Antibody variants against a LuxR family transcriptional regulator from Roseobacteraceae

Target sequence: MPARSIALVIDAATETLGPVLTALEENGMTVLIAVRPWRDGENESELVEEFGLTQREAEVLVWLSRGKTNRDIADILELSARTVNKHLETVFQKMGADDRTSAAVMADRVLQPLSQ

Starting antibody Fv, numbered sequentially along each chain: VH: DVQLQESGPSLVKPSQTLSLTCSVTGDSITSNDWSWIRKFPGNRLEYMGYVLKDGDIYYNPSLKSRISITRDTSKNQYYLDLNSVTTEDTATYYCANDSDFYWGQGTLVTVSA VL: DIVLTQSPATLSVTPGNSVSLSCRASQSVDDLLHWYQQKSHESPRLLIKYADILHSGIPSRFRGRGRGTRFRLSINSVETEDFGMYFCQQFFGSHDTFGGGTKLEIK

In silico complex, binder last:
Amino acid sequence: MPARSIALVIDAATETLGPVLTALEENGMTVLIAVRPWRDGENESELVEEFGLTQREAEVLVWLSRGKTNRDIADILELSARTVNKHLETVFQKMGADDRTSAAVMADRVLQPLSQ
Amino acid sequence: DVQLQESGPSLVKPSQTLSLTCSVTGDSITSNDWSWIRKFPGNRLEYMGYVLKDGDIYYNPSLKSRISITRDTSKNQYYLDLNSVTTEDTATYYCANDSDFYWGQGTLVTVSA
Amino acid sequence: DIVLTQSPATLSVTPGNSVSLSCRASQSVDDLLHWYQQKSHESPRLLIKYADILHSGIPSRFRGRGRGTRFRLSINSVETEDFGMYFCQQFFGSHDTFGGGTKLEIK
């Protein structure tokens, strides 16, 4: 029986990926994973350096730049809504951003090369 | 169900410290954010401050020199201390859960000589 | 401080008619705005969260809309139980503020 290989390029939570990988391997597939798994630290570290953010502030800003609402961000990061609001207030001050749209554009500009 | 109950004195003299307790049942105080709000005569509401589930605290800047919010996780309570009160601090004081929007029934505190 | 201006201060309505209440912010608060109802001698009751999400147990005749600096609370076919005070609250950043309220009263 010829070997079968599949390459996955995904940006998903590890717990979601695990069951999929197990199922593929149990069906006799050789699994090849693209080099770019989710790497929270790489995106956040660029924002930390550019805008003088803390790690947590940068995490919040990454999701904001992806179009998530404050409510969504709180759910994603398992933070209280107030914690997210407090972080974004500080993020806007540190970035010199006037509003959410400005902050998202400024963050996206910094992150553009990484998405390649 | 989460329930909140304010307790403390209903009368406080000027220049003293107003101390209130919020007793929380039905949830752990470390699982949510908890706030103090007051309503003045004339229906004006003022947000006084909150303690986050991680323990971080925020105070309304207009009160920052006089206010203290603390919690005791072993008793599942959080507290408001407001120093150097005047008659202008007369209000109904509420404790509230910010995540699920439960409010206590409120306690009227009168500051009078 | 972010100032919330509610208008009108008092709104008189005959039961069965519809009304719209205004809340205007001095700067953008995104969708980070709640609407509360408070009747005499009661604690505030959340109606609408995040500008347009109806809170559990609130009748569907209540509807919120808005984003940024302009927000409205609509009550379709006002019932006698709806009379009382209405407040908007913003929670943008770390310093919450309330509007001055709108009193909804029987005409």
């Amino acid at each position: 029986m010829p070997a079968r290989s599949i390459a996955l390029v995904i940006d998903a939570a590890t717990e979601t990926l695990g069951p999929v990988l197990t199922a593929l391997e149990e069906n006799g597939m050789t699994v090849l994973i693209a080099v770019r798994p989710w790497r929270d630290g790489e995106n956040e570290s660029e924002l930390v350096e550019e805008f003088g953010l803390t790690q947590r502030e940068a995490e919040v800003l990454v999701w904001l730049s992806r179009g998530k609402t404050n409510r969504d961000i709180a759910d994603i990061l398992e933070l209280s809504a107030r914690t997210v609001n407090k972080h974004l207030e500080t993020v806007f001050q540190k970035m010199g951003a006037d509003d959410r749209t400005s902050a998202a554009v400024m963050a996206d500009r910094v992150l553009q090369p990484l998405s390649q | 169900d989460v329930q909140l109950q304010e307790s403390g004195p209903s009368l406080v003299k000027p220049s003293q410290t107003l101390s209130l307790t919020c007793s929380v049942t039905g949830d752990s105080i470390t699982s949510n954010d908890w706030s103090w709000i007051r309503k003045f005569p004339g229906n004006r509401l003022e947000y006084m401050g909150y303690v986050l589930k991680d323990g971080d605290i925020y105070y309304n800047p207009s009160l920052k020199s006089r206010i203290s919010i603390t919690r005791d996780t072993s008793k599942n309570q959080y507290y408001l201390d407001l120093n150097s009160v005047t008659t202008e601090d007369t209000a109904t004081y509420y404790c509230a859960n910010d995540s699920d929007f439960y409010w206590g029934q409120g306690t009227l505190v009168t500051v009078s000589a | 401080d972010i100032v919330l201006t509610q208008s009108p201060a008092t709104l008189s309505v005959t039961p069965g008619n519809s009304v719209s209440l205004s809340c205007r912010a001095s700067q953008s608060v995104d969708d980070l705005l709640h609407w509360y109802q408070q009747k005499s001698h009661e604690s505030p009751r959340l109606l609408i969260k995040y500008a347009d999400i109806l809170h559990s147990g609130i009748p569907s005749r209540f509807r919120g809309r808005g984003r940024g600096t302009r927000f409205r609370l609509s009550i379709n076919s006002v019932e006698t139980e709806d009379f009382g005070m209405y407040f908007c609250q913003q929670f943008f950043g770390s310093h919450d503020t309330f509007g001055g309220g709108t009193k909804l009263e029987i005409k």

All structures here are computed, and every statement about binding comes from assessing those modelled interfaces rather than from measurement.

1. What happens with two light-chain edits, L to I at position 32 in CDR-L1 and G to S at position 93 in CDR-L3? Prediction: binding is essentially unchanged. Light I32 rests against target N70 as its isomer leucine does. Light G93 grazes target N85, K86 and E89, and serine grazes only E89. The starting design remains the current lead.

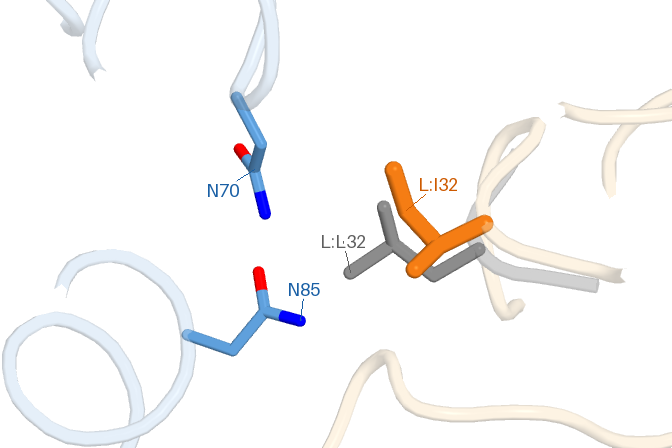
Light L to I at position 32 near target N70 and N85, with the old side chain gray, the new one orange and target residues blue. The close-ups each come from a single predicted structure, whose polar contacts are dashed; the text follows the consensus of the predictions, so the two can differ.

2. How does light D to Q at position 30, in CDR-L1, fare? Prediction: the edit is neutral. The aspartate's salt bridge to target R100 gives way to a glutamine that lies against target T69 and hydrogen-bonds to the N70 backbone. Light D31 also pairs with target R71, and light F91 and F92 add contacts. Gains and loss seem to balance, and the lead stays.

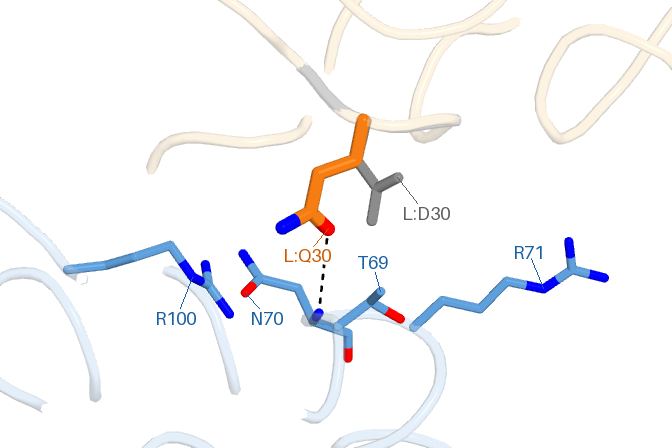
Light D to Q at position 30, with target T69, N70, R71 and R100.

3. What follows from light Y to L at position 50, in CDR-L2? Prediction: the variant ranks worse. The tyrosine lies against target R71, whereas with leucine the antibody cannot be placed reliably. An aromatic ring offers arginine a broad, flat face, which leucine probably cannot replace.

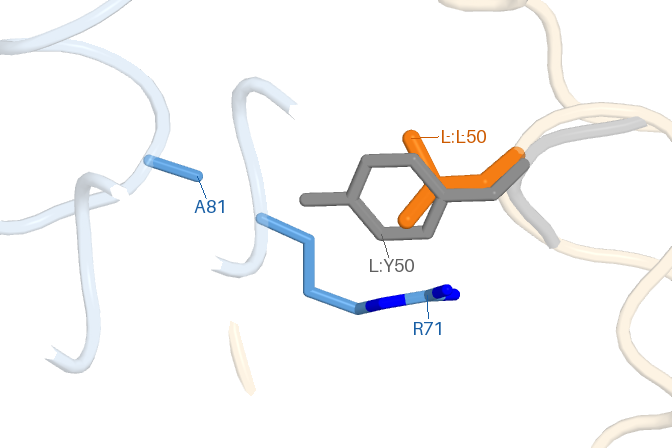
Light Y to L at position 50, beside target R71 and A81.

4. What about light D to V at position 30 with light L to F at position 32? Prediction: the pair is tolerated, with no clear gain. The antibody shifts. Light V30 meets target F92 and D98 instead of R100, and light F32 leaves target N70 for L88, E89 and F92. Heavy D33 gains backbone hydrogen bonds to target A81 and R82, but light Y50 loses target R71. The new contacts apparently just offset the old, and the lead is kept.

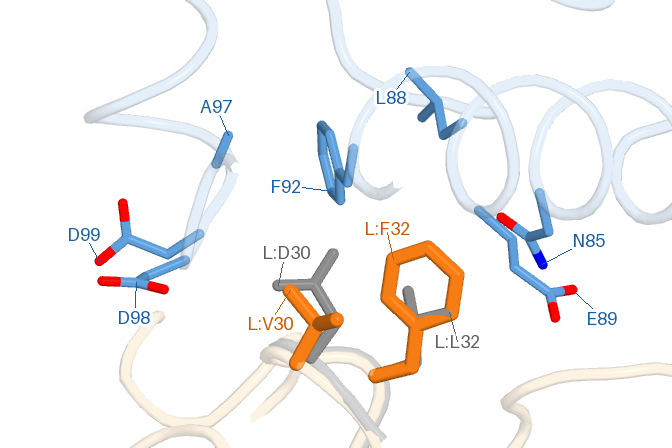
Light D to V at position 30 and L to F at position 32, with target L88, E89, F92 and D98.

5. What if heavy K to D at position 53, in CDR-H2, accompanies light Y to L at position 50? Prediction: binding is reduced. Heavy K53 only brushes target E78 and S80, light Y50 contacts target R71, and the variant has no dependable pose. An acid near E78 could be unfavorable, but the light edit already ranks worse alone.

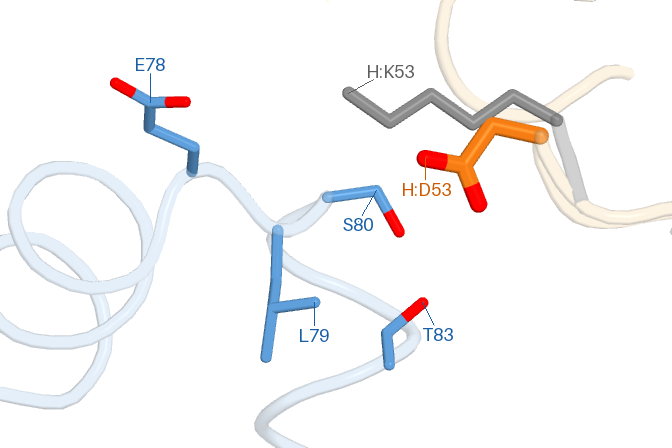
Heavy K to D at position 53, near target E78, S80 and T83.

6. How does heavy Y to T at position 50, in CDR-H2, combine with light Y to L at position 50? Prediction: the combination is deleterious. The heavy tyrosine sits against target R82 and the light one against target R71, and without them the modelled placement is uncertain. Since the light edit is harmful alone, this says little about heavy position 50.

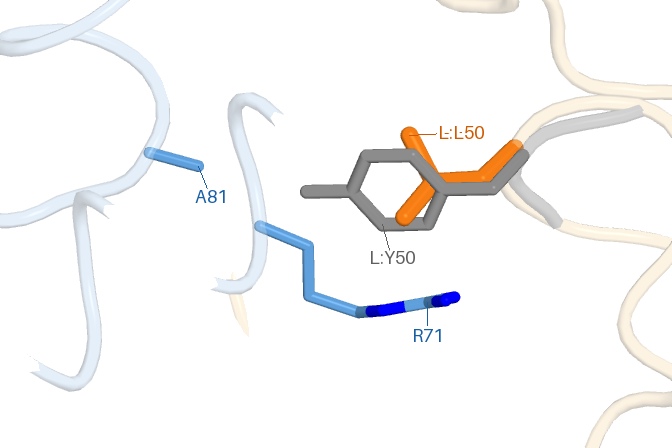
Light Y to L at position 50, shown with target R71 and A81.

7. What does heavy D to W at position 98, in CDR-H3, do? Prediction: it destabilizes the complex. The aspartate sits against target R82 and forms a salt bridge with it, while tryptophan yields no reliable pose. Lost charge pairing and added bulk are both plausible causes.

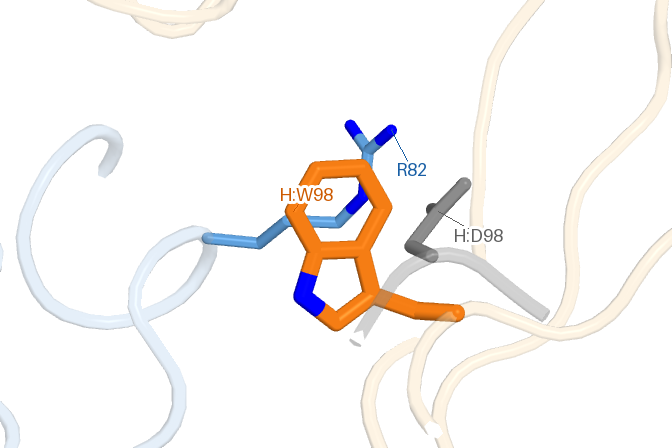
Heavy D to W at position 98, beside target R82.

8. What comes of heavy D to Q at position 33, in CDR-H1, plus light Y to N at position 50? Prediction: the variant ranks below the current lead. Heavy D33 hydrogen-bonds to target S80 and light Y50 covers target R71, but the two amides give no trustworthy arrangement. Losing the ring fits variant 3, though either edit could be responsible.

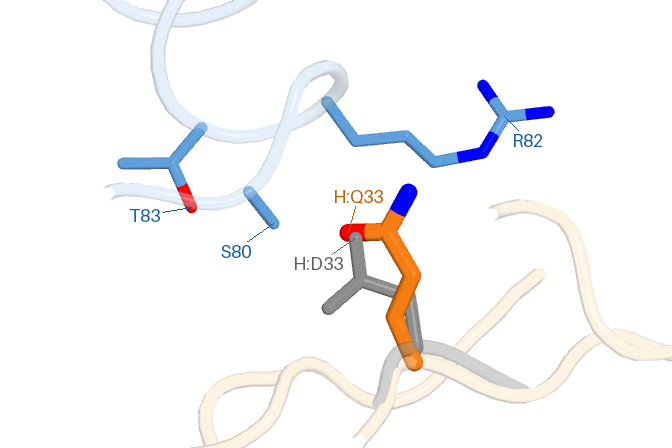
Heavy D to Q at position 33, near target S80, R82 and T83.

9. And heavy D to H at position 33 with light Q to Y at position 89, in CDR-L3? Prediction: together they are damaging. In the lead, heavy D33 bonds to target S80 and light Q89 just reaches target R82. The variant's pose is unresolved. Larger rings might crowd the space around R82, but their effects cannot be separated.

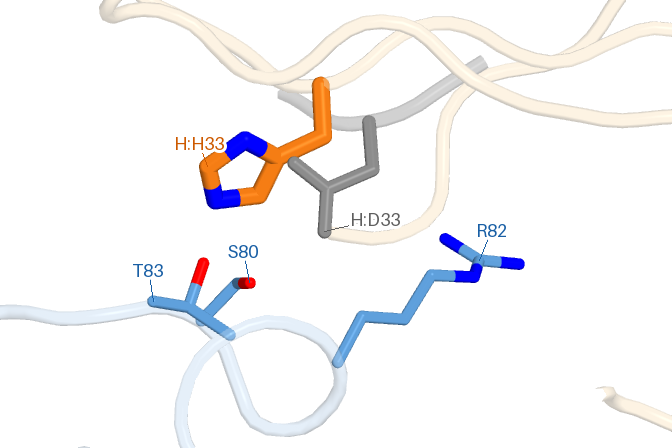
Heavy D to H at position 33, with target S80, R82 and T83.

10. What is the effect of light L to D at position 32? Prediction: binding is improved. Leucine rests on target N70, while aspartate only skims N70 and R71, so the benefit looks indirect. Light D31 gains a salt bridge to target R71, and light F92 gains a backbone hydrogen bond to target N70 and contact with R100, although light D30 loses its R100 bridge. A small acid may suit this basic surface and let its neighbors settle. This variant becomes the current lead.

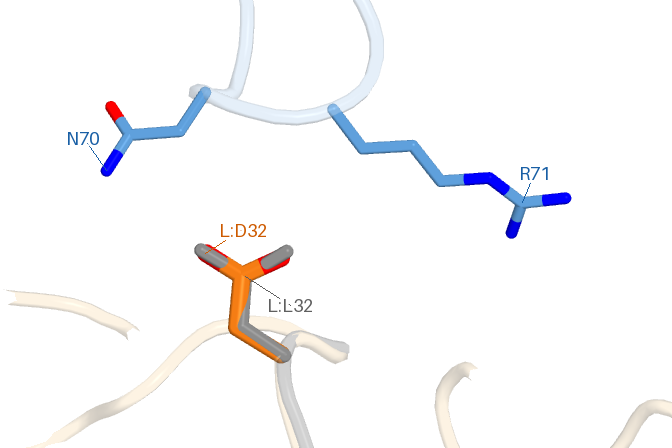
Light D to D-adjacent loop position 32, edited from L to D, with target N70 and R71.

11. How does light D to Y at position 96, in CDR-L3, compare? Prediction: it ranks worse. Tyrosine lies against target R82 and hydrogen-bonds to it, but the aspartate's salt bridge is gone. Light F92 also loses its contacts with target N70 and R100. The charge seems more useful here than a ring.

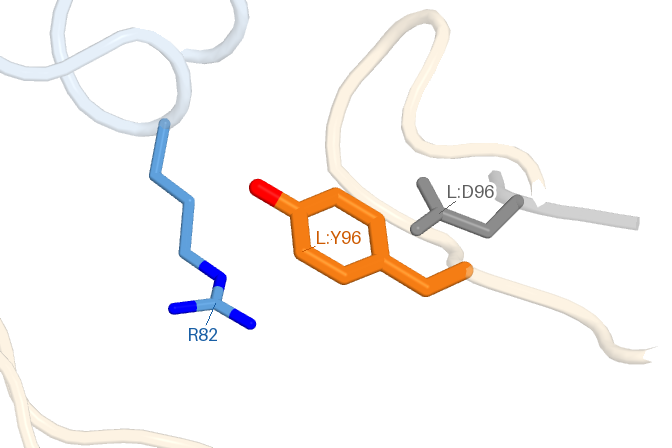
Light D to Y at position 96, beside target R82.

12. What results from heavy D to N at position 98 with light D to G at position 31? Prediction: the pair is deleterious. Heavy N98 still touches target R82 but cannot form the salt bridge. Light G31 gives up the bridge to target R71 and makes no lasting contact. A new hydrogen bond from light D32 to target N70 evidently does not compensate, and either lost charge may matter.

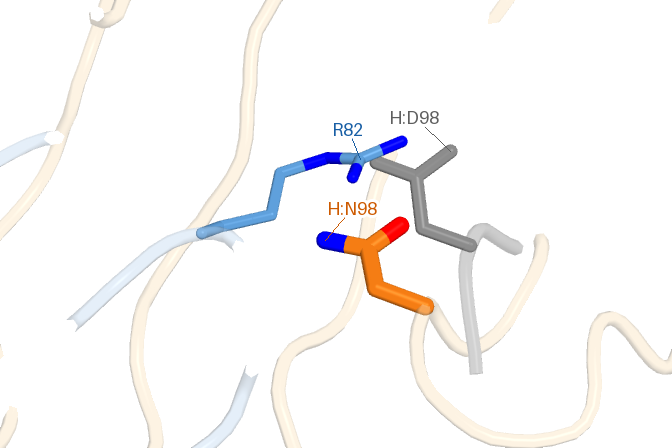
Heavy D to N at position 98, beside target R82.

13. What about heavy I to T at position 57, in CDR-H2, with light S to L at position 94, in CDR-L3? Prediction: the pair is beneficial. Heavy I57 scarcely reaches target K86, whereas T57 makes a backbone hydrogen bond with it. Light S94 only grazes target N85 and E89 in the lead, but leucine nestles against N85, K86 and E89, plausibly covering the nonpolar parts of their side chains. Neither edit is tested alone, and both enter the new lead.

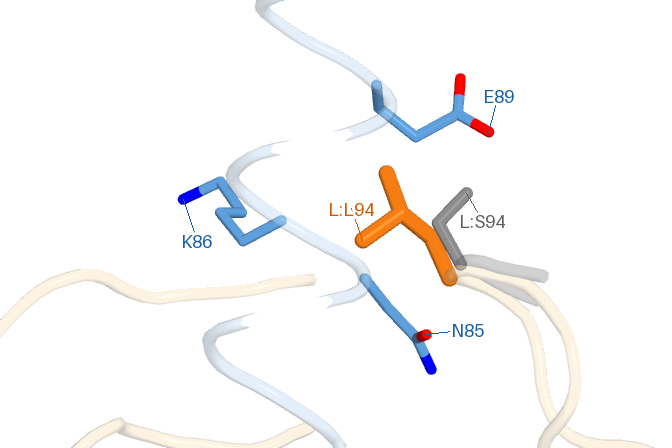
Light S to L at position 94, with target N85, K86 and E89.

14. How do light D to T at position 31 and light F to Y at position 91, in CDR-L3, perform? Prediction: binding is reduced. Light T31 loses the salt bridge to target R71 and finds no stable partner. Light Y91 keeps the phenylalanine's contact with target A81 and its backbone hydrogen bond to N85, and also reaches R82. However, light F92 and G93 lose backbone hydrogen bonds. The missing acid is a reasonable suspect, as in variant 12, but is not isolated.

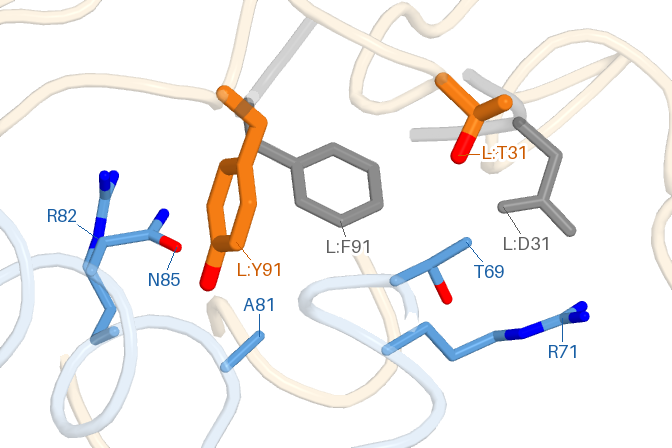
Light D to T at position 31 and F to Y at position 91, with target R71, A81, R82 and N85.

15. What happens with heavy Y to P at position 50 and light D to Q at position 30? Prediction: the pair is strongly advantageous. Proline keeps the tyrosine's contact with target R82, and heavy Y58 gains a hydrogen bond to that arginine, perhaps using the freed space. Light D30 hardly touches target T69, while Q30 lies against it and hydrogen-bonds to the N70 backbone. Light F92 also settles onto target N70. The glutamine is neutral in variant 2, but on a different background, so credit stays with the pair. Both edits join the current lead.

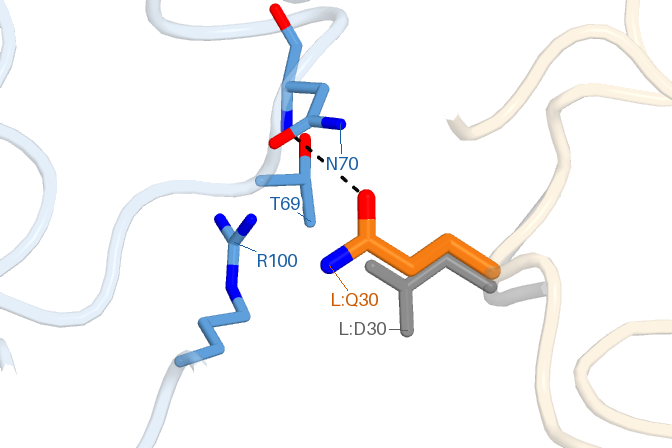
Light D to Q at position 30, near target T69, N70 and R100.

16. What follows from heavy L to W at position 52, in CDR-H2, with heavy D to K at position 98? Prediction: the variant ranks far worse. Both original residues contact target R82, and no credible pose emerges once they are replaced. Lysine would put a positive charge where an acid pairs with the arginine, and tryptophan may add crowding.

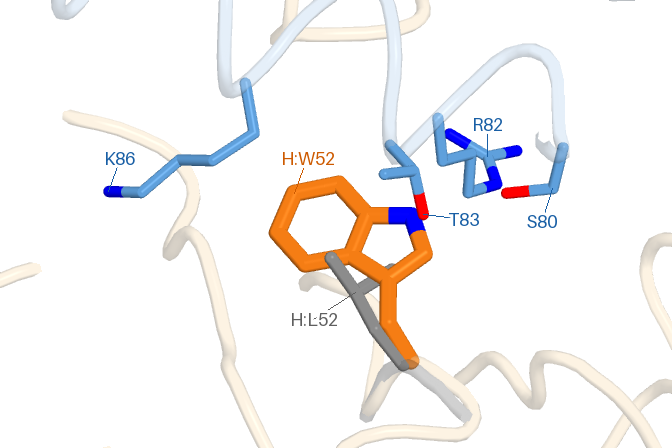
Heavy L to W at position 52, with target S80, R82, T83 and K86.

17. What about heavy D to Q at position 98 with light F to V at position 91? Prediction: the edits greatly destabilize the complex. Heavy Q98 offers target R82 a hydrogen bond in place of a salt bridge. Light V91 loses the phenylalanine's hold on target A81 and N85, and light Q30 and F92 lose their contacts with target N70. Lost charge and a smaller side chain probably outweigh the heavy chain's new contacts with target N85 and K86.

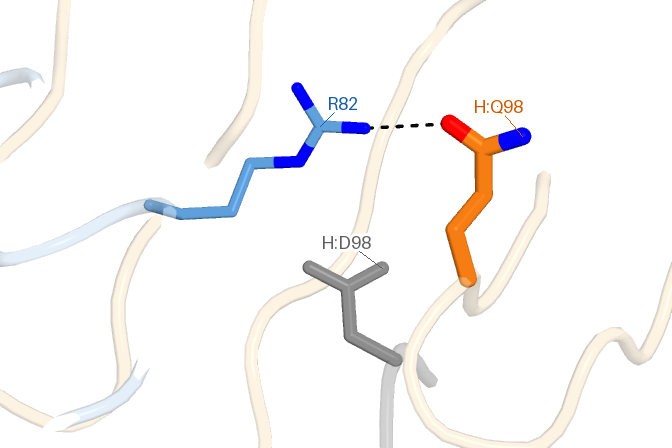
Heavy D to Q at position 98, beside target R82.

18. What does light Y to R at position 50 do? Prediction: it is severely damaging. The new arginine still lies against target R71, but brings like charges together. Light F91 loses target A81 and N85, and light Q30 loses its bond to the target N70 backbone. Repulsion probably adds to the cost of removing the ring, so the lead is retained.

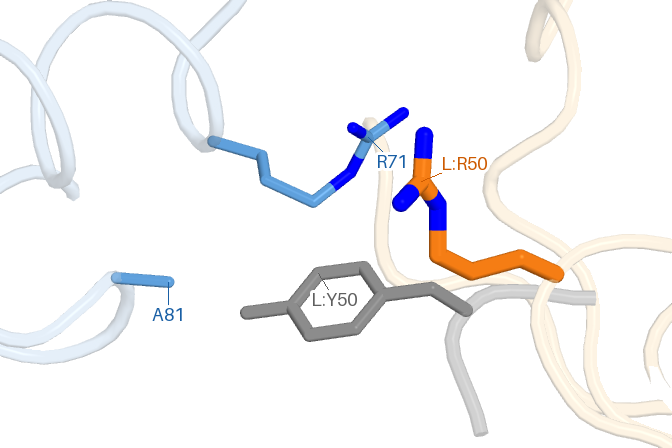
Light Y to R at position 50, with target R71 and A81.

Variant 15 is the best design overall. It carries heavy P50 and T57 with light Q30, D32 and L94, and its predicted binding is far better than that of the start, although the modelled interface is only moderately confident.

Its sequence: VH: DVQLQESGPSLVKPSQTLSLTCSVTGDSITSNDWSWIRKFPGNRLEYMGPVLKDGDTYYNPSLKSRISITRDTSKNQYYLDLNSVTTEDTATYYCANDSDFYWGQGTLVTVSA VL: DIVLTQSPATLSVTPGNSVSLSCRASQSVQDDLHWYQQKSHESPRLLIKYADILHSGIPSRFRGRGRGTRFRLSINSVETEDFGMYFCQQFFGLHDTFGGGTKLEIK

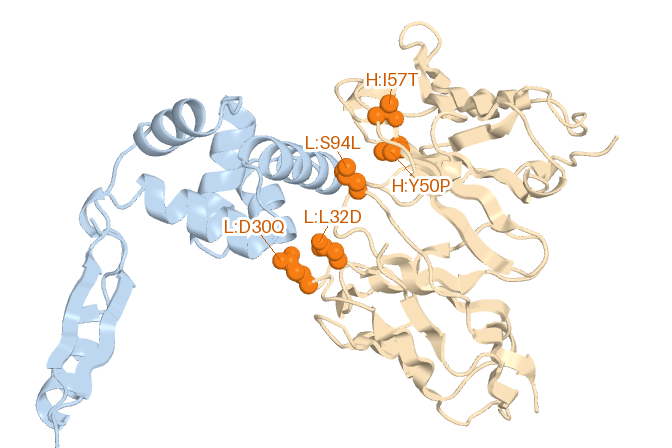
The whole final complex, with the target pale blue, the antibody pale orange and side chains that differ from the start as orange spheres.

The predictions favor a binder built around the target's R82 and R71. R82 is best served by acids at heavy 98 and light 96, surrounded by heavy Y47, P50, L52 and Y58, with heavy D33 also bonding to target S80. R71 is best served by an aromatic ring at light 50 and an acid at light 31, with another small acid nearby at light 32.

Around these anchors, the models favor light Q30 and F92 at target T69 and N70, light F91 at target A81, and backbone hydrogen bonds from light F91 and G93 to target N85. Light L94 supplies a nonpolar side chain against target N85, K86 and E89. Support for heavy P50 and T57 and light Q30 and L94 comes from paired edits, and heavy T57's bond to target K86 does not persist in the final model.

The predictions argue against removing the acids that pair with the two arginines, placing positive charge beside either, or giving up the light Y50 ring. More tentatively, they also discourage replacing heavy D33, shrinking light F91 or adding bulky rings around target R82.